# Mutating a minibinder against a Rhodopseudomonas SDR family oxidoreductase

The target was an SDR family oxidoreductase from Rhodopseudomonas.

Target sequence: MSGIFRDSVILITGGAAGIGRATGELLAQQGGRINILDLAADNVPAGWTAYQGSVTDDAAIASAVGDIVAREGRIDILVNNAGVSFYGSIEDGTMDDWSRVIDVNLISVARVSRLVLPHLRKSSHPAIVNIASCLAQTGLARRALYSATKGGVEALTRAMAADLVSEGIRVNCVNPGTVDTDFVRGLAAQTGRDVSEFAARQATGHMVSPDEVAHAIAYLARPGARSTIGSVLTVEAGFGQLHR

Starting minibinder: SSGRSFREQLEHIAAVLLTEAEEHFGAGPENQPIYAKEILQVLQDNPELREEFKRLVDQVIENPGLLNDPAYQKALRAFARRVAEEIERQRRRR

Predicted starting complex, target first:
């Protein structure tokens, strides 16, 4: 195996699909040894090691981390990607919904990181990449709970980076974009109605793909990014950062 | 009436379609651009689903309060699940 991530031992939460899967594929192509923790872990590329379990389950995390370390001796890179969506305003959702979504999207970053951290300290190039969202910085209606959790992940990233920089452990996050008005305009077109009110919000005119996010994660994770610490890398096609 | 009412209602329906796809395929909201394209393709390719979509949209345009009605929400989620199932079926034909 050759490449930027040659022999790097990588753990990706939520790695079975979407951005997590795209990240695993990209890092594997560049020599990485991919381990995932996912609720749906039974359909992964050959050569990966998959652990079925929830990021809210301490025993599942401990078992996966223990097995990785027994096989590989270390963990070099942690990608905290697992998350769930929630659609609703501040008045929506039960308090149990709020607790569940916060637990998965925010508290579980701490759960996984705490168990992985002793093994990251053994790496020559330790890195943590957290997945937040453009909604950590940009308000979009009916995203109150989700946005709160991702704002929390962004803030947690900076605090973790500050705590760990003296140990040479880099902590950064990626803020992926969301769908733009092109989808809503397309739905309106299916009804035969006038679509002129649905202007595109993304400056590039294109939706962000999991592959583009995977490239951002790879940059933040790679050994050569020695001075990229506590950073927020936005991959949103200009959605929240540009005036238009 | 307000043009924002139609837009806001359709944004809500869009969110339900995307969320059900996320749940069906076990993936987070970062994958919405993929599902958005696939949802539009399903509606283009499947006249029965497209006509049901039109009916669901027309209902909330005529009565905006339906977005908060439990029976409508259940019908909308059931529709969204059928769209996700059709996405899966189309993927398997490739």
């Amino acid at each position: 195996m050759s490449g930027i991530f040659r022999d790097s031992v990588i753990l990706i939460t939520g790695g079975a699909a979407g951005i997590g899967r795209a990240t695993g594929e990209l890092l594997a192509q560049q020599g990485g040894r991919i381990n995932i923790l996912d609720l749906a872990a039974d359909n992964v590329p050959a050569g990966w090691t998959a652990y079925q379990g929830s990021v809210t389950d301490d025993a599942a995390i401990a078992s996966a981390v223990g097995d990785i370390v027994a096989r590989e001796g270390r963990i070099d890179i942690l990608v905290n990607n697992a998350g769930v969506s929630f659609y609703g305003s501040i008045e929506d959702g039960t308090m149990d919904d709020w607790s569940r979504v916060i637990d998965v999207n925010l508290i579980s970053v701490a759960r996984v990181s705490r168990l992985v951290l002793p093994h990251l300290r053994k790496s020559s190039h330790p890195a943590i990449v957290n997945i937040a969202s453009c909604l950590a910085q940009t308000g979009l209606a009916r995203r109150a709970l989700y946005s709160a959790t991702k704002g929390g992940v962004e803030a947690l990233t900076r605090a973790m980076a500050a705590d760990l920089v003296s140990e040479g452990i880099r902590v950064n996050c990626v803020n992926p974009g969301t769908v733009d008005t092109d989808f809503v305009r397309g739905l309106a077109a299916q009804t035969g109605r006038d679509v002129s009110e649905f202007a595109a919000r993304q400056a590039t005119g294109h939706m962000v793909s999991p592959d583009e996010v995977a490239h951002a994660i790879a940059y933040l994770a790679r050994p050569g990014a020695r001075s990229t610490i506590g950073s927020v890398l936005t991959v949103e096609a200009g959605f929240g950062q540009l005036h238009r | 009436s307000s043009g924002r009412s139609f837009r806001e209602q359709l944004e809500h329906i869009a969110a339900v379609l995307l969320t059900e796809a996320e749940e069906h395929f076990g993936a987070g909201p970062e994958n919405q651009p993929i599902y958005a394209k696939e949802i539009l393709q399903v509606l283009q390719d499947n006249p029965e689903l497209r006509e049901e979509f039109k009916r669901l949209v027309d209902q909330v345009i005529e009565n905006p309060g339906l977005l908060n009605d439990p029976a409508y929400q259940k019908a909308l989620r059931a529709f969204a699940r059928r769209v996700a199932e059709e996405i899966e079926r189309q993927r398997r034909r490739r």

All structures and effects on binding here were computed rather than measured, with each outcome reflecting how a structure prediction model judged the interface.

## Gln44→Leu/Lys54→Thr

The Gln44→Leu/Lys54→Thr mutant scored about level with the starting design, which remained the reference, the design to beat. In binder helix 2, position 44 only grazed the target's Gln190, as either glutamine or leucine. In helix 3, Lys54 had rested against target Thr191, while the shorter threonine just brushed that residue and Gln190. Loosening this contact appeared to cost little.

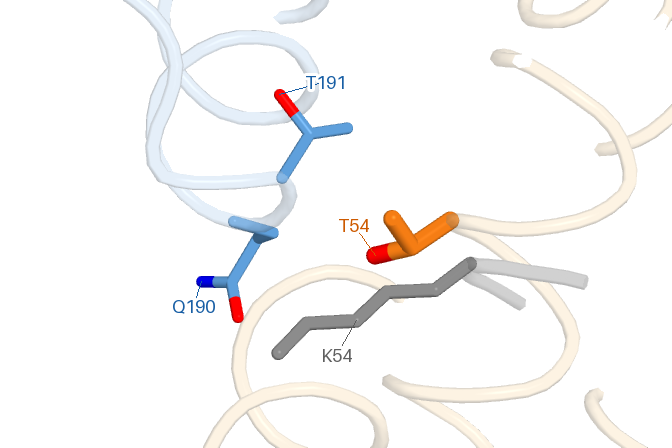
Lys54→Thr beside target Gln190 and Thr191, with the old side chain in gray, the new one in orange and target residues in blue. Only one of the repeated predictions is pictured each time, with dashes for its possible hydrogen bonds; the description keeps to bonds found in a majority of the models.

## His12→Ser/Arg50→Lys

His12→Ser/Arg50→Lys left predicted binding essentially unchanged and was not kept. In binder helix 1, serine gave up most of the packing that histidine had made with target Tyr87. In helix 3, lysine settled against target Gln190, which arginine had hardly reached. The loss and gain may have cancelled, or neither may have mattered much.

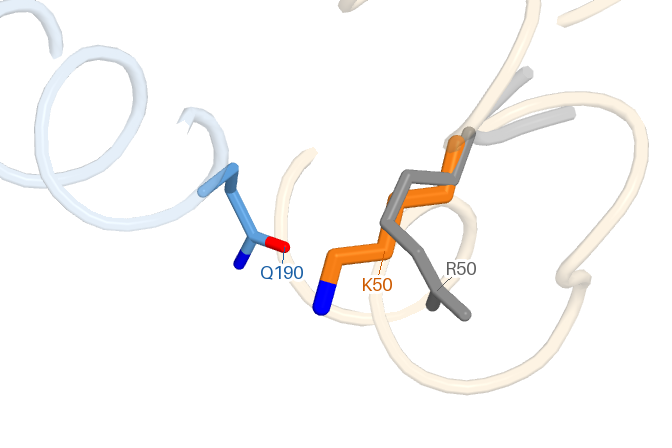
Arg50→Lys next to target Gln190.

## Glu11→Trp/Pro33→Val

The calculation disfavored Glu11→Trp/Pro33→Val. Binder Glu11 had formed salt bridges with the target's Arg142 and Arg201 and touched Val184, while Pro33 in helix 2 had lain against target Val208. The mutant could not be placed reliably, so its contacts were unknown. A bulky, neutral ring may have been a poor replacement for an acid between arginines, though losing proline could also have contributed.

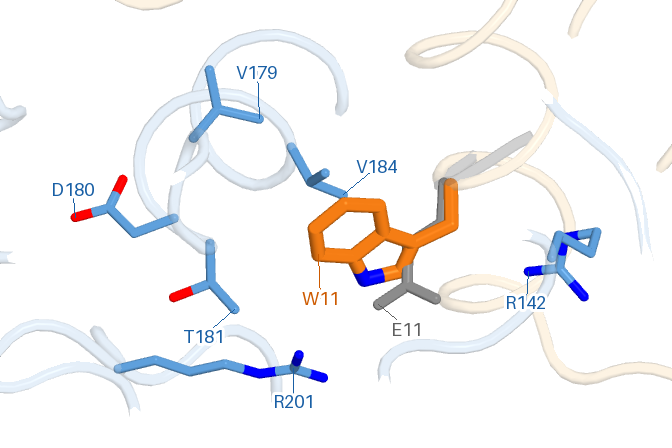
Glu11→Trp laid onto the reference pose, near target Arg142, Val184 and Arg201.

## Ala36→Trp/Leu43→Tyr

Ala36→Trp/Leu43→Tyr scored below the reference. Both positions lay in binder helix 2, where Ala36 had met target Phe183 and Leu43 had met target Gln190. No dependable binding pose emerged for the mutant. The larger aromatic side chains may have been hard to fit along this target helix, but neither was tested alone.

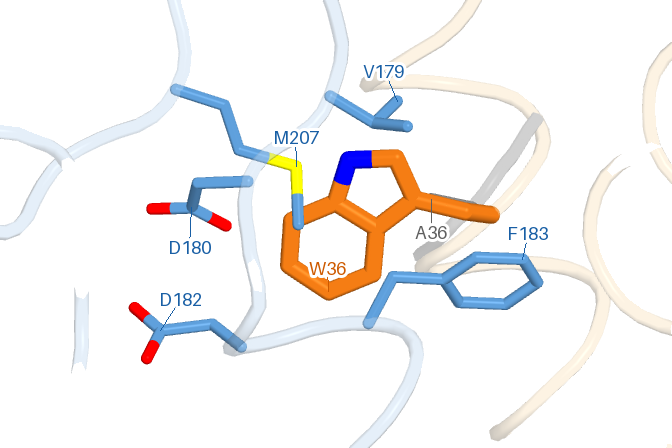
Ala36→Trp superimposed on the reference pose, with target Asp182, Phe183 and Met207.

## Leu10→Val/Leu17→Tyr

Leu10→Val/Leu17→Tyr was predicted to diminish binding, so the starting design stayed on. From binder helix 1, Leu10 had reached a hydrophobic patch of target Val184, Leu187 and Ala188, and Leu17 had also touched Leu187. The mutant's placement was uncertain. Valine has less reach than leucine and suits helices less well, while tyrosine adds bulk and a polar tip, so either could have disturbed the packing.

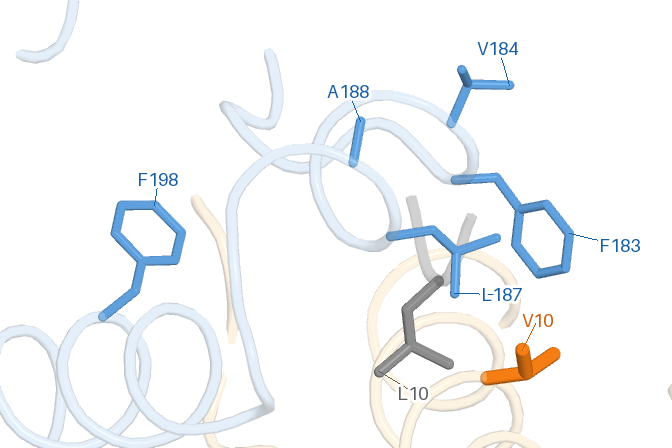
Leu10→Val among target Val184, Leu187, Ala188 and Phe198.

## Phe6→Leu/Arg7→Tyr

Phe6→Leu/Arg7→Tyr was predicted to boost binding and became the reference. Early in binder helix 1, Phe6 had contacted target Ala188, Arg193 and Phe198, of which leucine kept only Phe198. Binder Arg7 had leaned on Phe198 and hydrogen-bonded to the target's Glu197 backbone, but it also sat near the like charge of target Arg201. Tyrosine instead nestled against target Thr178, Val184, Val195 and Met207 and hydrogen-bonded to the Val179 backbone.

The whole binder shifted, too. Among other changes, its Leu10 reached target Phe198, its Glu11 gained a salt bridge to target Arg143, and its Glu22 lost a hydrogen bond to target Ser85. Trading charge repulsion for aromatic packing plausibly helped, although that could not be separated from the leucine or the new pose.

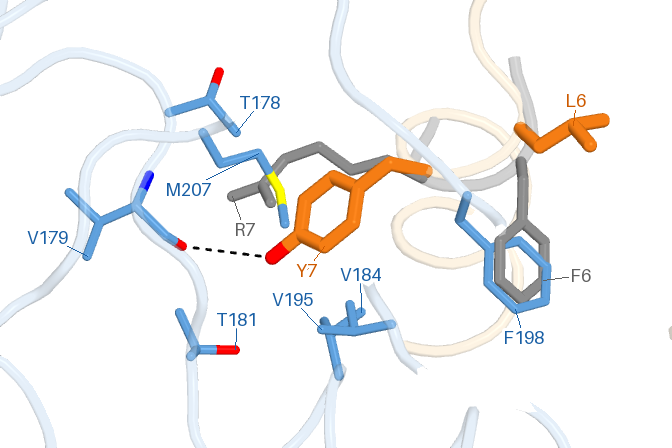
Phe6→Leu/Arg7→Tyr with the old binder laid onto the new pose, near target Thr178, Val179, Val184, Phe198 and Met207.

## Gly28→Arg/Pro33→Lys

The Gly28→Arg/Pro33→Lys mutant scored below the new reference. Gly28, in a binder loop, had only skimmed target Arg100, and Pro33 now lay at the fringe of target Asp38 and Ala40. Such faint contacts explained little, and the mutant had no trustworthy pose. Repulsion from Arg100 was one possibility, as was a change in backbone shape on losing glycine and proline.

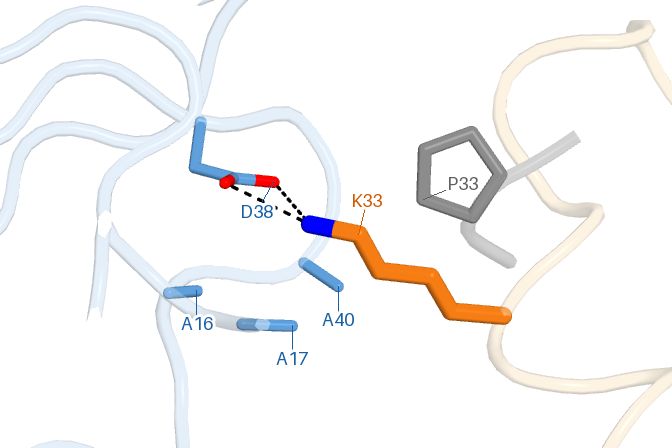
Pro33→Lys near target Asp38 and Ala40.

## Lys37→Arg/Gln44→His/Arg92→Ala

The calculation was largely indifferent to Lys37→Arg/Gln44→His/Arg92→Ala, and the reference stood. In binder helix 2, arginine preserved lysine's salt bridge to target Asp42 and added packing against Ala40. Histidine, like glutamine, scarcely reached target Gln190, and position 92 in helix 5 had no lasting contact in either form.

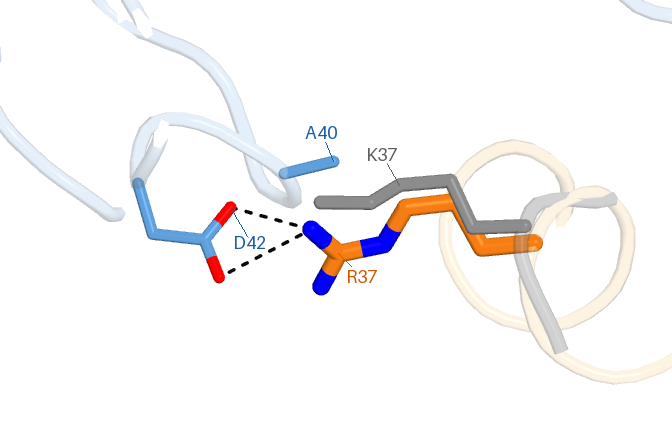
Lys37→Arg with target Ala40 and Asp42.

## Ala14→Lys/Gln32→His/Phe53→Trp

Ala14→Lys/Gln32→His/Phe53→Trp scored far below the reference. Binder Ala14 had sat against target Phe183, and binder Gln32 had touched target Val84 while hydrogen-bonding to the Ser85 backbone. From helix 3, Phe53 had covered target Leu187, Gln190 and Thr191. The model found no convincing placement for the mutant. A long, charged lysine beside Phe183, a lost hydrogen bond or an oversized ring could each have been responsible.

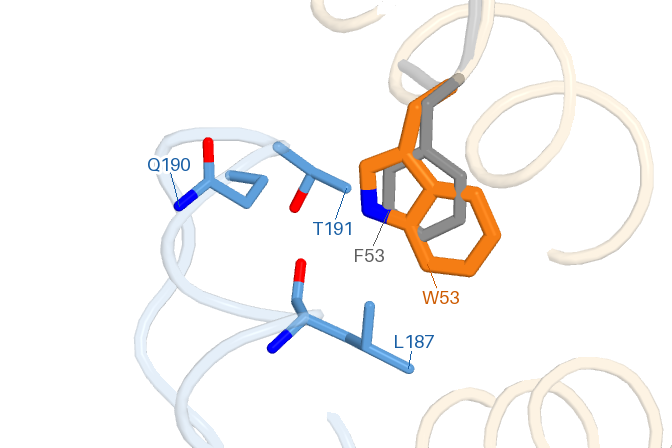
Phe53→Trp overlaid on the reference pose, against target Leu187, Gln190 and Thr191.

## Arg4→Met/Val16→Ile/Ala36→Glu/Asn68→Asp

The calculation favored Arg4→Met/Val16→Ile/Ala36→Glu/Asn68→Asp, and all four mutations were carried forward. Methionine in the binder's opening loop brushed target Tyr87, where arginine had made no stable contact. Glutamate lay against target Phe183 as alanine had, and binder positions 16 and 68 had no steady partner before or after. Elsewhere, binder Lys37 picked up target Ala40. These small differences did not clearly explain the gain.

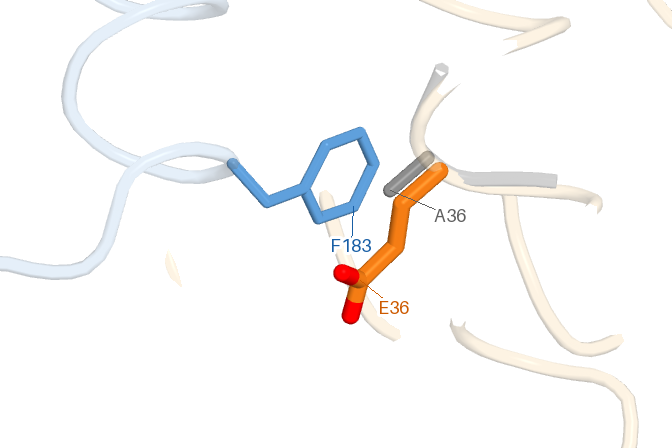
Ala36→Glu beside target Phe183.

## Ala14→Gly/Glu22→Asp/Lys37→Arg

Ala14→Gly/Glu22→Asp/Lys37→Arg scored above the reference and replaced it. Arginine kept the salt bridge to target Asp42 and exchanged packing against Ala40 for a hydrogen bond to its backbone. Glycine loosened the contact with target Phe183, and binder position 22 remained unengaged. Binder Glu30 also gained target Leu39, while binder Leu17 lost target Leu187. Because Lys37→Arg had already appeared in a neutral mutant, it could not simply take the credit.

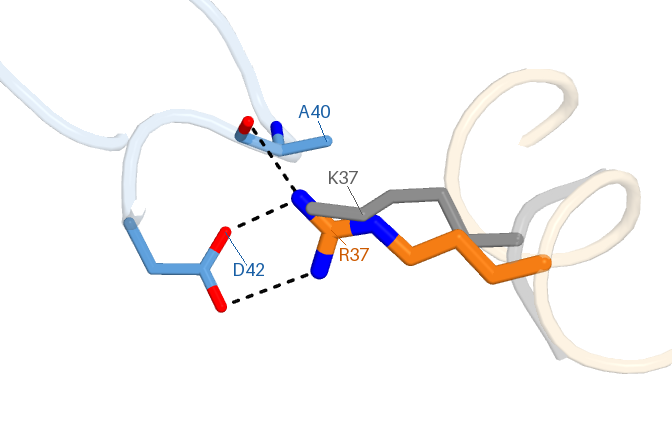
Lys37→Arg alongside target Ala40 and Asp42.

## His12→Glu/Ala15→Leu

With His12→Glu/Ala15→Leu, the model predicted a boost in binding, giving a new reference. Glutamate retained histidine's packing and hydrogen bond with target Tyr87 and added salt bridges to target Arg142 and Arg143. One helical turn along, leucine reached Arg143 as well as Tyr87, where alanine had touched only the tyrosine.

Binder Ile16 and Thr19 also engaged the target's Tyr87 loop. An acid facing the arginines and fuller packing around the ring probably outweighed the losses, which included the salt bridges from binder Glu11 to target Arg143 and from binder Arg37 to target Asp42.

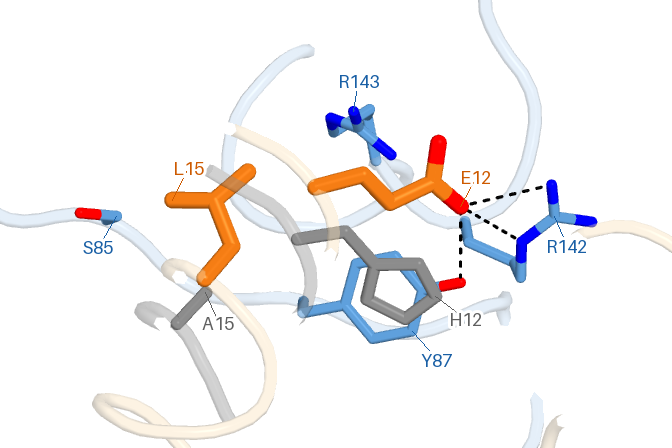
His12→Glu/Ala15→Leu facing target Tyr87, Arg142 and Arg143.

## Glu23→Gln/Ala84→Gly/Gln90→Ala

Glu23→Gln/Ala84→Gly/Gln90→Ala scored on a par with the reference and was set aside. In binder helix 1, Glu23 had sat near another acid, target Asp97, and glutamine turned that pairing into a hydrogen bond. The helix 5 positions, 84 and 90, stayed clear of the interface. Any benefit may have been offset by placing glycine in a helix, or by binder Glu30 losing its hydrogen bond to the target's Val55 backbone.

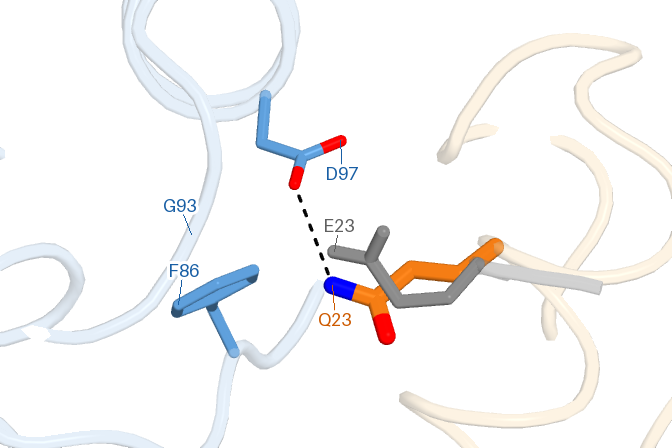
Glu23→Gln near target Phe86, Gly93 and Asp97.

## Glu36→Lys/Leu40→Thr

Predicted binding hardly moved with Glu36→Lys/Leu40→Thr, so the reference was retained. Binder position 36 stayed against target Phe183 despite the charge reversal. Leu40 had contacted target Phe183, Gly186 and Leu187, whereas threonine merely grazed Phe183. Binder Glu30 and Phe53 lost contacts too, while Tyr7 regained a hydrogen bond to the target's Val179 backbone. This stretch of helix 2 seemed more forgiving than its packing suggested.

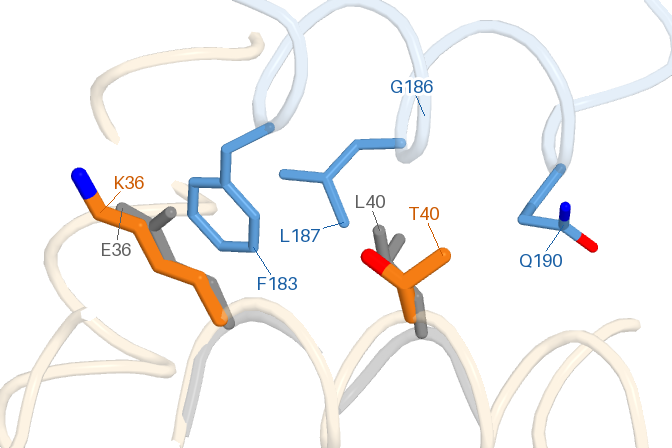
Glu36→Lys/Leu40→Thr along target Phe183, Gly186, Leu187 and Gln190.

## Glu23→Gln/Gly26→Ala/Ala78→Ser

Glu23→Gln/Gly26→Ala/Ala78→Ser was favored by the calculation and became the reference. Glutamine again replaced the like-charge pairing with a hydrogen bond to target Asp97. In the following binder loop, alanine lost glycine's backbone hydrogen bond to target Arg100, and position 78 in helix 5 had no persistent contact either way. Binder Tyr7 and Val57 also let go of target Asp180 and Phe198, respectively. Relieving the repulsion may have helped, but the earlier tie with Glu23→Gln suggested that the accompanying mutations mattered.

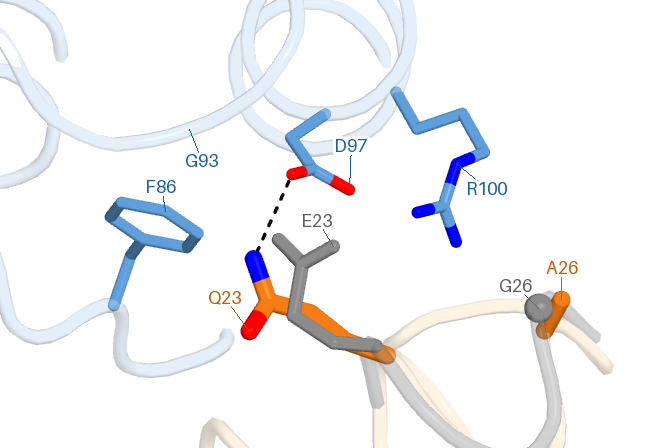
Glu23→Gln/Gly26→Ala with target Asp97 and Arg100.

## Tyr7→Gly/Glu36→Tyr

Tyr7→Gly/Glu36→Tyr was predicted to diminish binding sharply and was dropped. Binder Tyr7 had fitted against target Thr178, Val184, Phe198 and Met207 and hydrogen-bonded to the Thr181 backbone. Glycine offered only a backbone hydrogen bond to Phe198, and nearby binder Leu6 and Glu11 lost packing as well. At position 36, tyrosine kept target Phe183 and added Asp182. Removing the Tyr7 ring was the likelier cause, although the other mutant with an aromatic residue at 36 had also fared poorly.

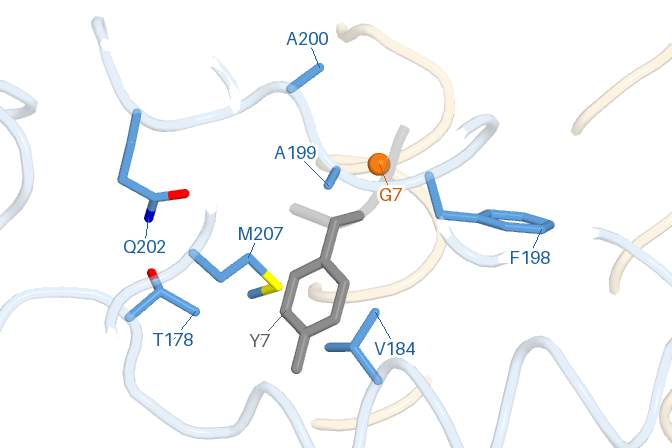
Tyr7→Gly amid target Thr178, Val184, Phe198 and Met207.

## The final design and what the predictions favored

The best design was the reference established by Glu23→Gln/Gly26→Ala/Ala78→Ser, which included all the mutations kept earlier. It scored far above the start, with a confidently predicted interface.

Final minibinder: SSGMSLYEQLEEIGLILLTEADQHFAAGPENQPIYEREILQVLQDNPELREEFKRLVDQVIENPGLLDDPAYQKALRSFARRVAEEIERQRRRR

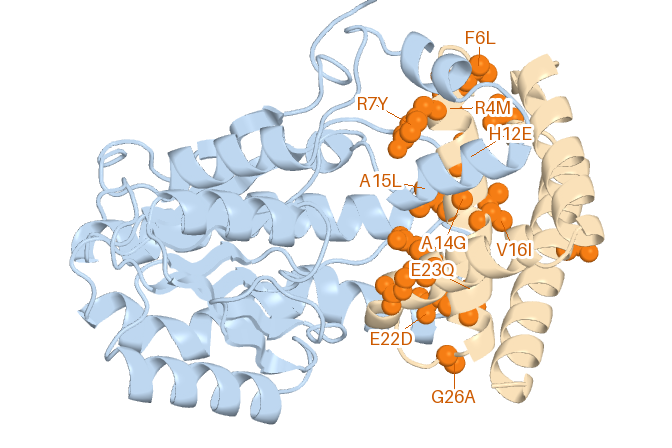
The final complex, with the target in pale blue, the binder in pale orange and side chains that differ from the start as orange spheres.

Every mutant combined several changes, so preferences at single positions remained inferences. Above all, the predictions favored a well-matched binder helix 1. Tyrosine at 7, flanked by leucines at 6 and 10, covered the hydrophobic target surface around Val184, Leu187, Phe198 and Met207. An acid at 12 and a leucine at 15 suited target Tyr87 and the neighboring Arg142 and Arg143, while a neutral amide at 23 complemented target Asp97.

The other helices extended the modelled interface. Binder Glu30 and Gln32 supplied hydrogen bonds to the target's Ser54 and Ser85 loops, and hydrophobic Ile39, Leu40 and Phe53 lined the target helix bearing Phe183 and Leu187. Binder Asp58 and Asp68 paired with target Arg193 and Arg142, respectively, although Asp68 had lacked a partner when introduced.

The calculation disfavored mutants that trimmed binder Tyr7 or Leu10, replaced Pro33, put lysine at 14, or introduced larger aromatic residues at 11, 17, 36, 43 or 53. It tolerated substitutions at 44, threonine at 40 or 54, and either charge at 36. Overall, it favored close hydrophobic packing without excess bulk, acids facing the target's loop arginines, and keeping like charges apart.